Engineer: How does a binder grip a surface where greasy side chains sit among long, positively charged ones? It has to bury the first kind without stranding the second away from water. The target is a bacterial XRE family transcriptional regulator, and the binder is a nanobody.

Target: MKLYGYRGKSNISGLRIRQARVKRKFSQEDLAKKLQLIGLDITQKTISNIENGNRIVPDYELQFYAKVLQVGILWLLGMTDDKS

Starting nanobody: QVQLVESGGGPVEAGGSLRLSCAASGRTFGILFMAWFRQAPGKEREFLSVLNVRTGFASIADSVKGRFTMSRDPAKITVYLQMNGLKPEDTAVYYCAAYRNFFDVIYLDPVHVDDWGQGTQVTVSS

A model of the two together, with the target as the first chain:
Amino acid sequence: MKLYGYRGKSNISGLRIRQARVKRKFSQEDLAKKLQLIGLDITQKTISNIENGNRIVPDYELQFYAKVLQVGILWLLGMTDDKS
Amino acid sequence: QVQLVESGGGPVEAGGSLRLSCAASGRTFGILFMAWFRQAPGKEREFLSVLNVRTGFASIADSVKGRFTMSRDPAKITVYLQMNGLKPEDTAVYYCAAYRNFFDVIYLDPVHVDDWGQGTQVTVSS
Repeated sequence: MKLYGYRGKSNISGLRIRQARVKRKFSQEDLAKKLQLIGLDITQKTISNIENGNRIVPDYELQFYAKVLQVGILWLLGMTDDKS
Repeated sequence: QVQLVESGGGPVEAGGSLRLSCAASGRTFGILFMAWFRQAPGKEREFLSVLNVRTGFASIADSVKGRFTMSRDPAKITVYLQMNGLKPEDTAVYYCAAYRNFFDVIYLDPVHVDDWGQGTQVTVSS
């Protein structure tokens, strides 16, 4: 089984997830721990793969990233320049 | 109304161990996370650890990682703080805390805590 690519990447949110994480001064492991605390079972390696565009980001994960990183889902998706 | 009751505090020599317990009773439905904080004299409350009561996943503050471990009794809303290698600087009142809002726990600070215990004193002698 092969997952769909979009413009050569497995997600569109990974770059902004990285940008928001770095701004919060979270390591990838810090982000993974915070996500695991609130019930998203995800590892530092998976965060790295997401940020590099190599792992699909299902829609249900976006609310977790948005909340932990304190950014809007529309911003994560590149639909606005307003991080809210 | 919920009651959070800490126990297991007391005096201990440096290098020793203590196990703190926090039992929740009363209005416990809706508690999503349990946490431990401490407050040394003249200082602000310091986050130590938090646990997701549904999954058992726990996160420990870097300042005590390797020495402190948080766990739960899965049959009831009871959490534990195992404290090893205690130092005089660990002397403080230790507080149990509960979070009832799913995302407020990400702040890991006292302002977003919904319910507090009364605290238990830990005194580490040199």

Analyst: The site is mostly helical, with target L37, I38 and V68 alongside R24, K33, K34 and K67. Numbering is sequential along each chain and follows no antibody scheme. Every structure and binding change here is computed, not measured.

Engineer: The starting design has no reliable pose, so the contacts of its F102, in CDR3, are unknown. How would binding shift with F102->E?

Analyst: It would probably strengthen. A pose emerges, with E102 grazing target I38. An acid plausibly suits this basic surface, though that light contact explains little. This mutant becomes the incumbent, the best design so far.

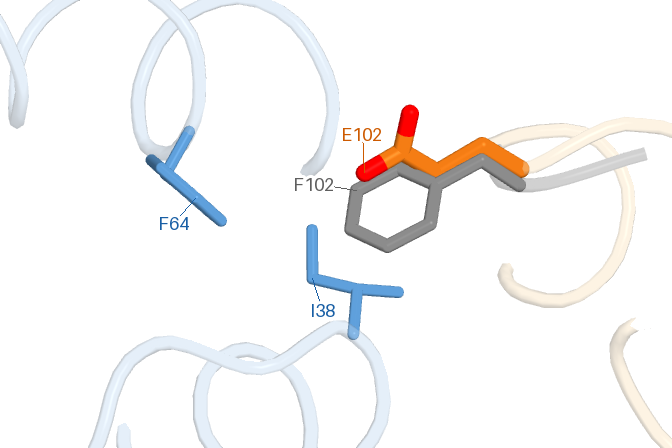
F102->E near target I38 and F64, with the old side chain gray, the new one orange and target residues blue. These views use one predicted model apiece and draw its polar contacts as dashes; the text counts only contacts that most of the models share.

Engineer: In CDR1, F33 rests against target L37 and I38, while N52 in CDR2 hydrogen-bonds to the L37 backbone. Is F33->E + N52->W expected to enhance or reduce affinity?

Analyst: It is expected to reduce it greatly, and no dependable pose remains. Charge against a greasy patch and bulk replacing a hydrogen bond could each be responsible.

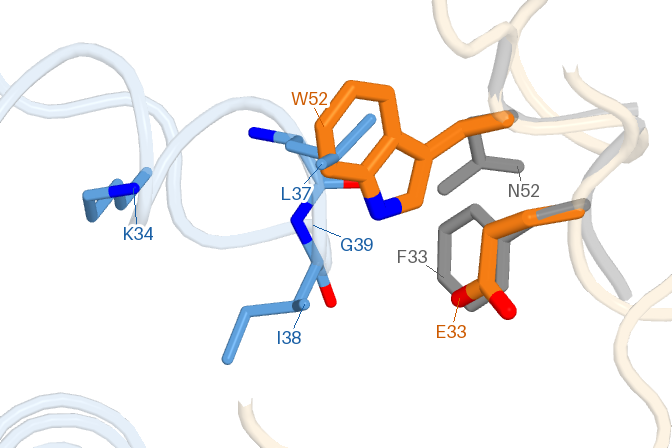
F33->E + N52->W laid onto the earlier pose, near target L37, I38 and G39.

Engineer: In CDR3, Y107 lies against target Q70 and L108 brushes target K34. Tighter or looser after Y107->D + L108->Y?

Analyst: Much tighter, by prediction. D107 forms a salt bridge with target R24, and Y108 hydrogen-bonds to K34. Both give a basic residue a polar partner, so either may contribute. This is the new incumbent.

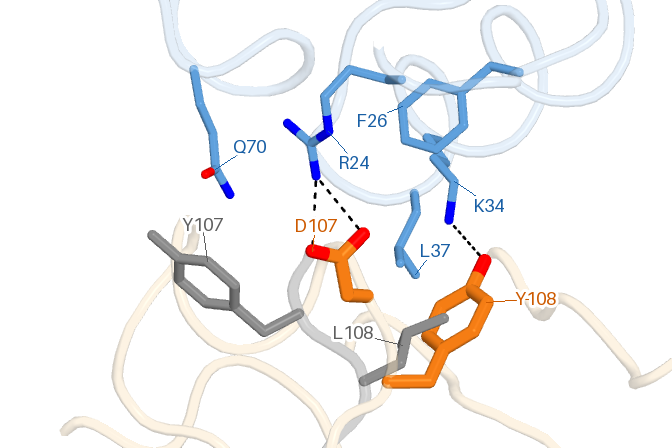
Y107->D + L108->Y near target R24, K34 and Q70.

Engineer: I106, also in CDR3, touches target V68 and hydrogen-bonds through its backbone to target K34, Y108's partner. How does I106->V + Y108->L affect the favourability of binding?

Analyst: Computed favourability drops sharply. V106 keeps both interactions, but L108 finds no lasting contact. Losing the tyrosine's hydrogen bond may matter, as may the smaller side chain at 106.

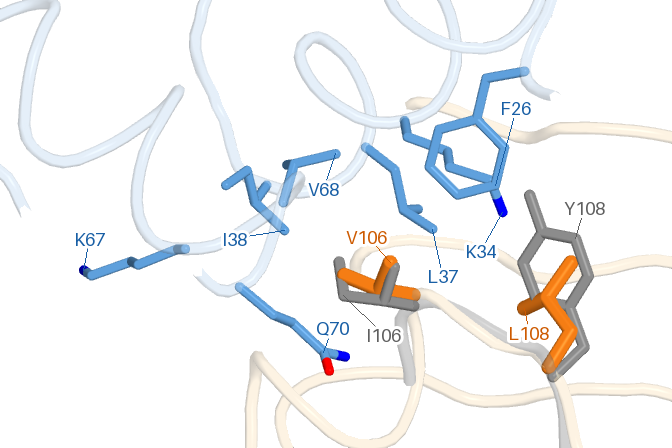
I106->V + Y108->L near target K34 and V68.

Engineer: V105 in CDR3 sits against target L37, and D107 pairs with target R24. What would V105->T + D107->W do to binding?

Analyst: It would likely weaken greatly, with no trustworthy pose left. Threonine brings a hydroxyl to a greasy contact and tryptophan removes the acid; their effects can't be separated.

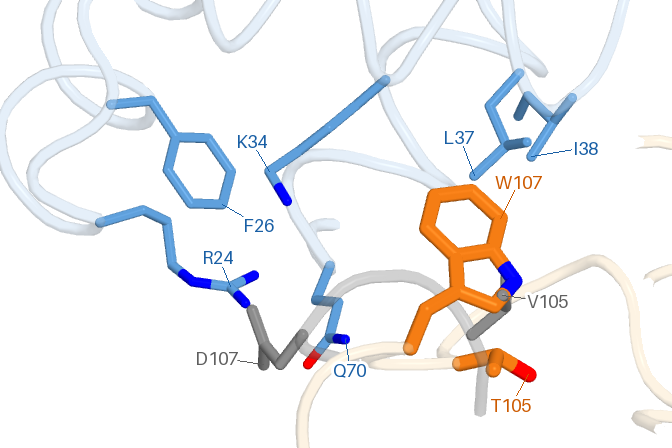
V105->T + D107->W laid onto the earlier pose, near target R24 and L37.

Engineer: Take D107 and Y108 again, partners of target R24 and K34. Should D107->N + Y108->N enhance or reduce affinity?

Analyst: A large reduction is expected. N107 still hydrogen-bonds to R24 but has no charge, and N108 only skims K34. Polarity alone seems insufficient for this pair.

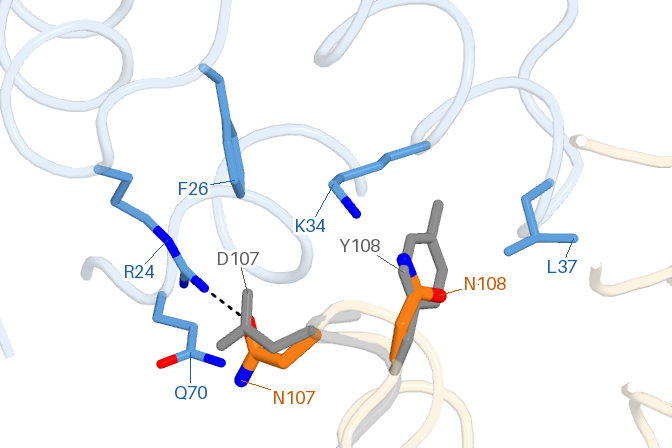
D107->N + Y108->N near target R24 and K34.

Engineer: F57 in CDR2 covers target K33, Q36 and L37, and I106 meets target K34 and V68. Tighter or looser with F57->Y + I106->A?

Analyst: Far looser in the model. Y57 keeps Q36 and L37 but loses K33. A106 retains the backbone bond and V68 contact, though a methyl group presumably fills the space poorly.

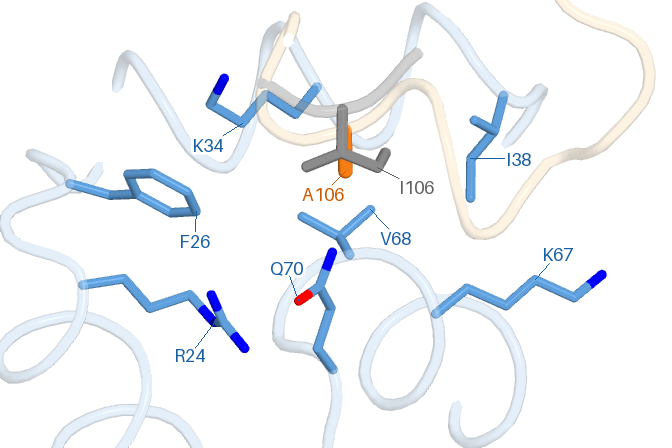
I106->A near target K34 and V68.

Engineer: From the same incumbent contacts, how does favourability respond to F57->Y + I106->V?

Analyst: It is predicted to fall, though less steeply. Y57 again loses target K33, and V106 holds target K34 and V68. These two mutants differ only at 106, so valine outperforms alanine, probably by burying more surface.

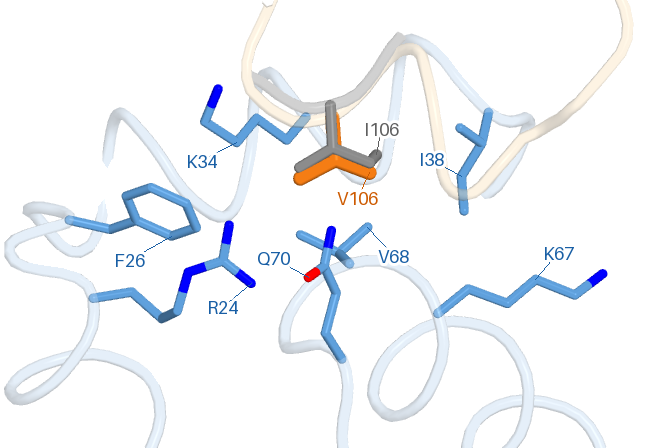
I106->V near target K34 and V68.

Engineer: N52 bonds to the backbone of target L37, and F103 in CDR3 leans on target K67. How would binding move with N52->M + F103->G?

Analyst: It would probably weaken a great deal, and the pose becomes uncertain. Methionine cannot reproduce the amide's hydrogen bond, and glycine may loosen the loop. Either could be the cause.

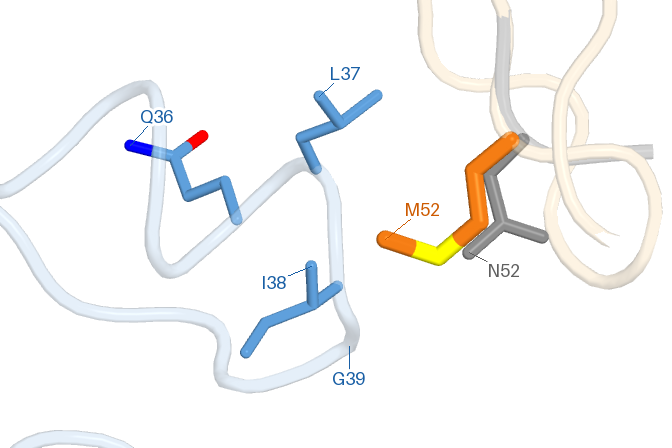
N52->M laid onto the earlier pose, near target Q36, L37 and I38.

Engineer: F33 covers target L37 and I38, and F57 spans target K33, Q36 and L37. Is F33->H + F57->Y likely to enhance or reduce affinity?

Analyst: The expectation is a reduction. H33 touches L37 and hydrogen-bonds to its backbone but gives up I38, while Y57 loses K33. The new bond apparently fails to repay the lost packing.

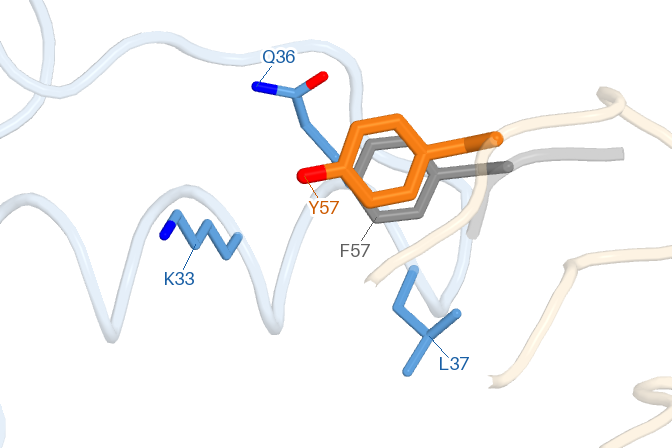
F57->Y near target K33, Q36 and L37.

Engineer: Y108 hydrogen-bonds to target K34. Tighter or looser after Y108->E alone?

Analyst: Looser, the model predicts, even though E108 forms a salt bridge with K34. An exposed ion pair may barely repay the water it displaces, and the ring may supply useful shape.

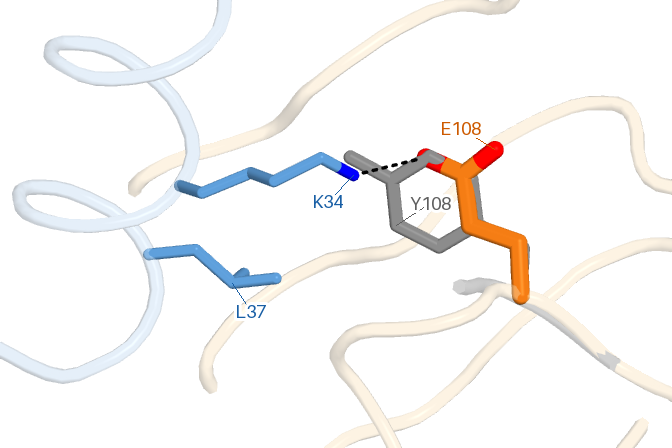
Y108->E near target K34 and L37.

Engineer: N52 holds the target L37 backbone, and F57 lies over target K33, Q36 and L37. What happens to favourability with N52->V + F57->I?

Analyst: It goes down steeply in the prediction, leaving no credible pose. Branched hydrocarbons supply neither the hydrogen bond nor the flat ring, and either loss might be decisive.

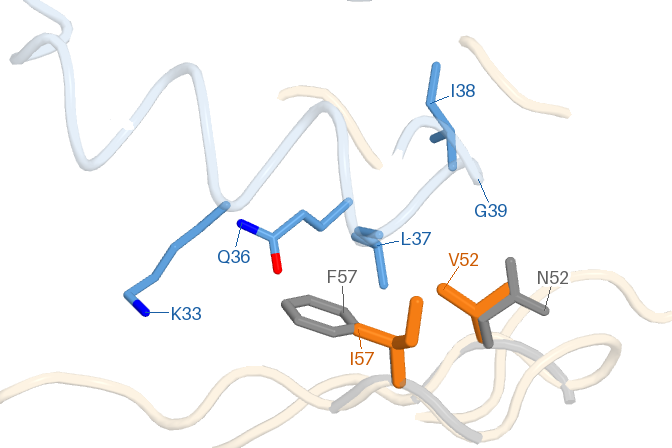
N52->V + F57->I laid onto the earlier pose, near target K33, Q36 and L37.

Engineer: I106 contacts target K34 and V68, and D107 pairs with target R24. How would binding shift with I106->V + D107->Y?

Analyst: It would likely weaken markedly. V106 keeps its backbone bond but rests on K34 instead of V68. Y107 lies against target Q70 and hydrogen-bonds to it and to the V68 backbone. The R24 pairing goes, as does a salt bridge the incumbent makes between its E102 and target K67. Those ion pairs seem worth more than the new contacts.

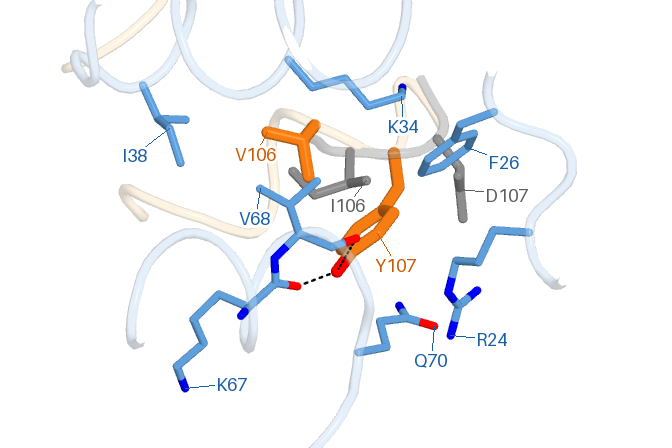
I106->V + D107->Y near target R24, K34, V68 and Q70.

Engineer: In CDR3, Y99 has no stable contact with the target, and F103 lies on target K67. Is Y99->F + F103->E expected to enhance or reduce affinity?

Analyst: It is expected to enhance it. F99 still makes no lasting contact, E103 grazes target K67 and Q70, and the binder's E102 now settles against target I38. Extra negative charge near the lysine may help, but neither replacement is isolated. This mutant takes over as incumbent.

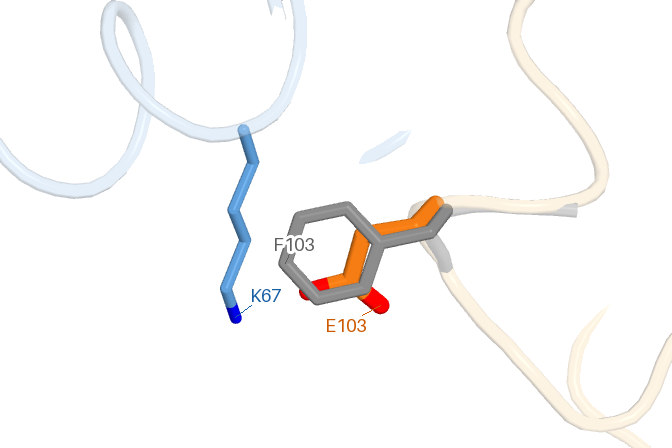
F103->E near target K67.

Engineer: E102 lies against target I38 and K67 and forms a salt bridge with that lysine. Tighter or looser after E102->D?

Analyst: Neither, really, by prediction. D102 keeps the same contacts, suggesting that either acid can reach. The incumbent retains E102.

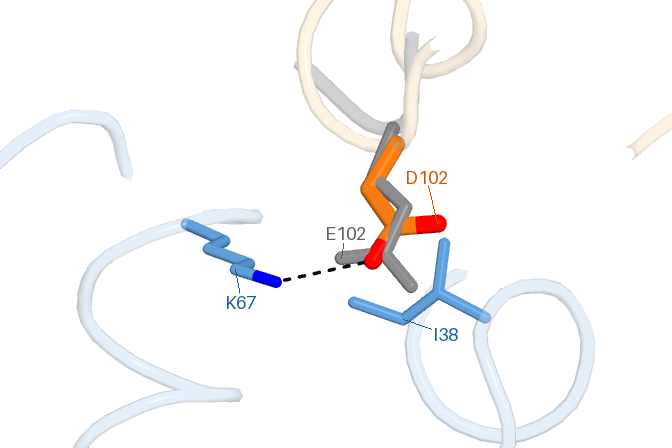
E102->D near target I38 and K67.

Engineer: N52 bonds to the target L37 backbone, and I106 meets target K34 and V68. How is favourability affected by N52->I + I106->M?

Analyst: The computed value plunges, and no convincing pose survives. Every mutant replacing N52 has lost its pose, which points to that hydrogen bond, although each carries a second replacement.

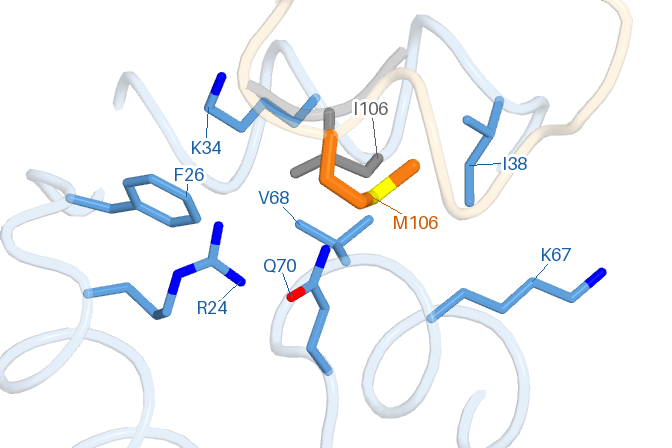
I106->M laid onto the earlier pose, near target K34 and V68.

Engineer: F33 sits on target L37 and I38, and S59 in CDR2 just reaches target K33. Where would binding go with F33->W + S59->T?

Analyst: It would probably become much weaker. W33 keeps both contacts and adds a hydrogen bond to the L37 backbone, while T59 still skims K33. The contacts don't explain this result.

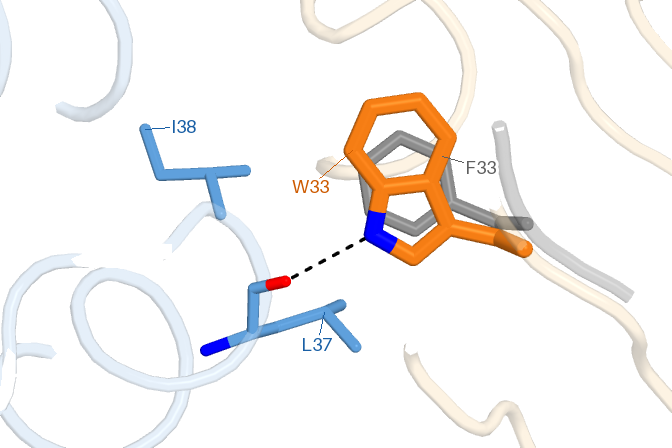
F33->W near target L37 and I38.

Engineer: Should F33->G alone, removing the ring from target L37 and I38, enhance or reduce affinity?

Analyst: A large reduction is predicted. G33 makes no lasting contact. The binder's N52 and S59 now press on L37 and its I106 on target K34, but D107 loses target R24. The ring seems to position the wider interface as well as cover the patch.

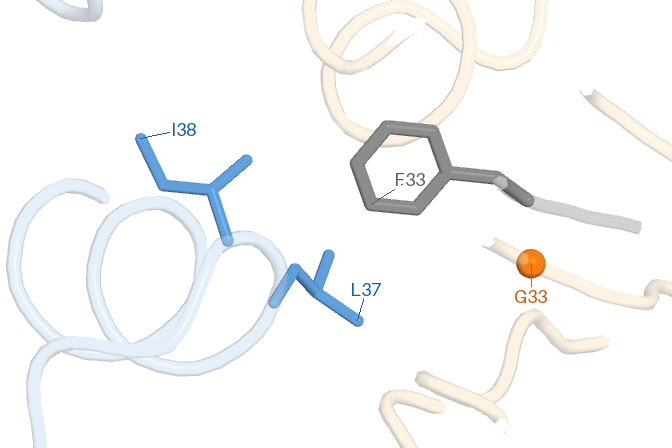
F33->G near target L37 and I38.

Engineer: F33 touches target L37 and I38, and E103 brushes target K67 and Q70. Tighter or looser after F33->I + E103->D?

Analyst: Much looser, as modelled. I33 keeps only L37, and D103 only its light touch on K67. Reduced reach at either position could explain it.

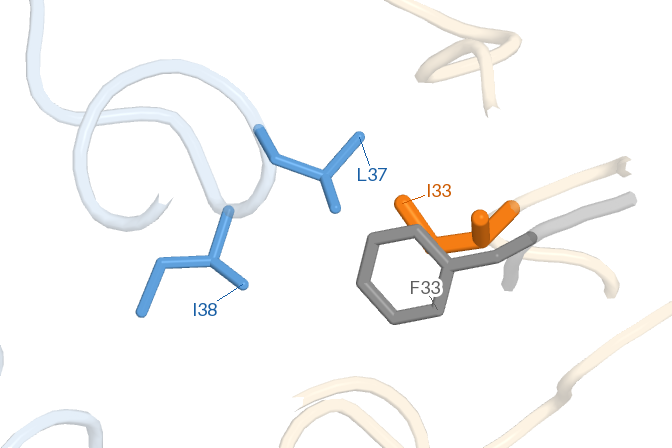
F33->I + E103->D near target L37 and I38.

Engineer: Which design comes out best overall?

Analyst: The incumbent carrying Y99->F + F102->E + F103->E + Y107->D + L108->Y. It is predicted to bind far better than the start, with moderate confidence in its interface.

Final nanobody: QVQLVESGGGPVEAGGSLRLSCAASGRTFGILFMAWFRQAPGKEREFLSVLNVRTGFASIADSVKGRFTMSRDPAKITVYLQMNGLKPEDTAVYYCAAFRNEEDVIDYDPVHVDDWGQGTQVTVSS

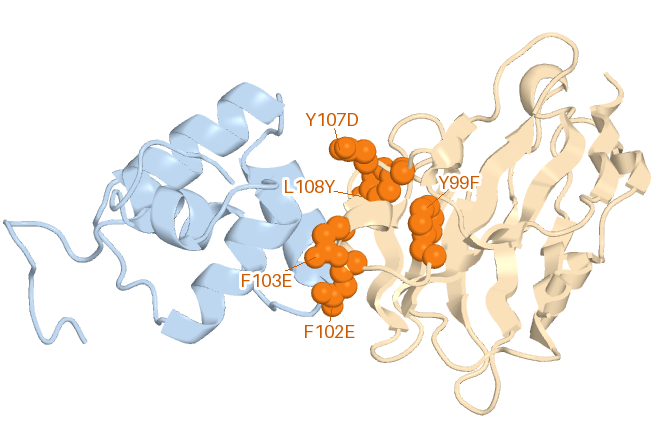
The final complex, with the target pale blue, the binder pale orange and side chains that differ from the start as orange spheres.

Engineer: What does this target want from a binder?

Analyst: The predictions favor a hydrophobic centre with acids around it. The binder's F33, V50, F57 and V105 gather around target L37, with F33 also covering I38 and N52 hydrogen-bonding to the L37 backbone. I106 supplies hydrophobic bulk against target V68 and a backbone bond to K34. At the edges, the model favors aspartate at 107 for target R24 and either acid at 102 for target K67. Glutamate at 103 and phenylalanine at 99 are supported only as a pair. Tyrosine is preferred to glutamate at 108, although its bond to K34 is not evident in the final model.

The predictions argue against removing the ring at 33 or the charge at 107, or shrinking 106. Mutants replacing N52 or F57 also fare worse, though always with another change present. The binder's framework K65 remains close to target K33, a possible repulsion that is untested. An added hydrogen bond or salt bridge is no guarantee of better predicted binding, especially when it displaces an existing contact.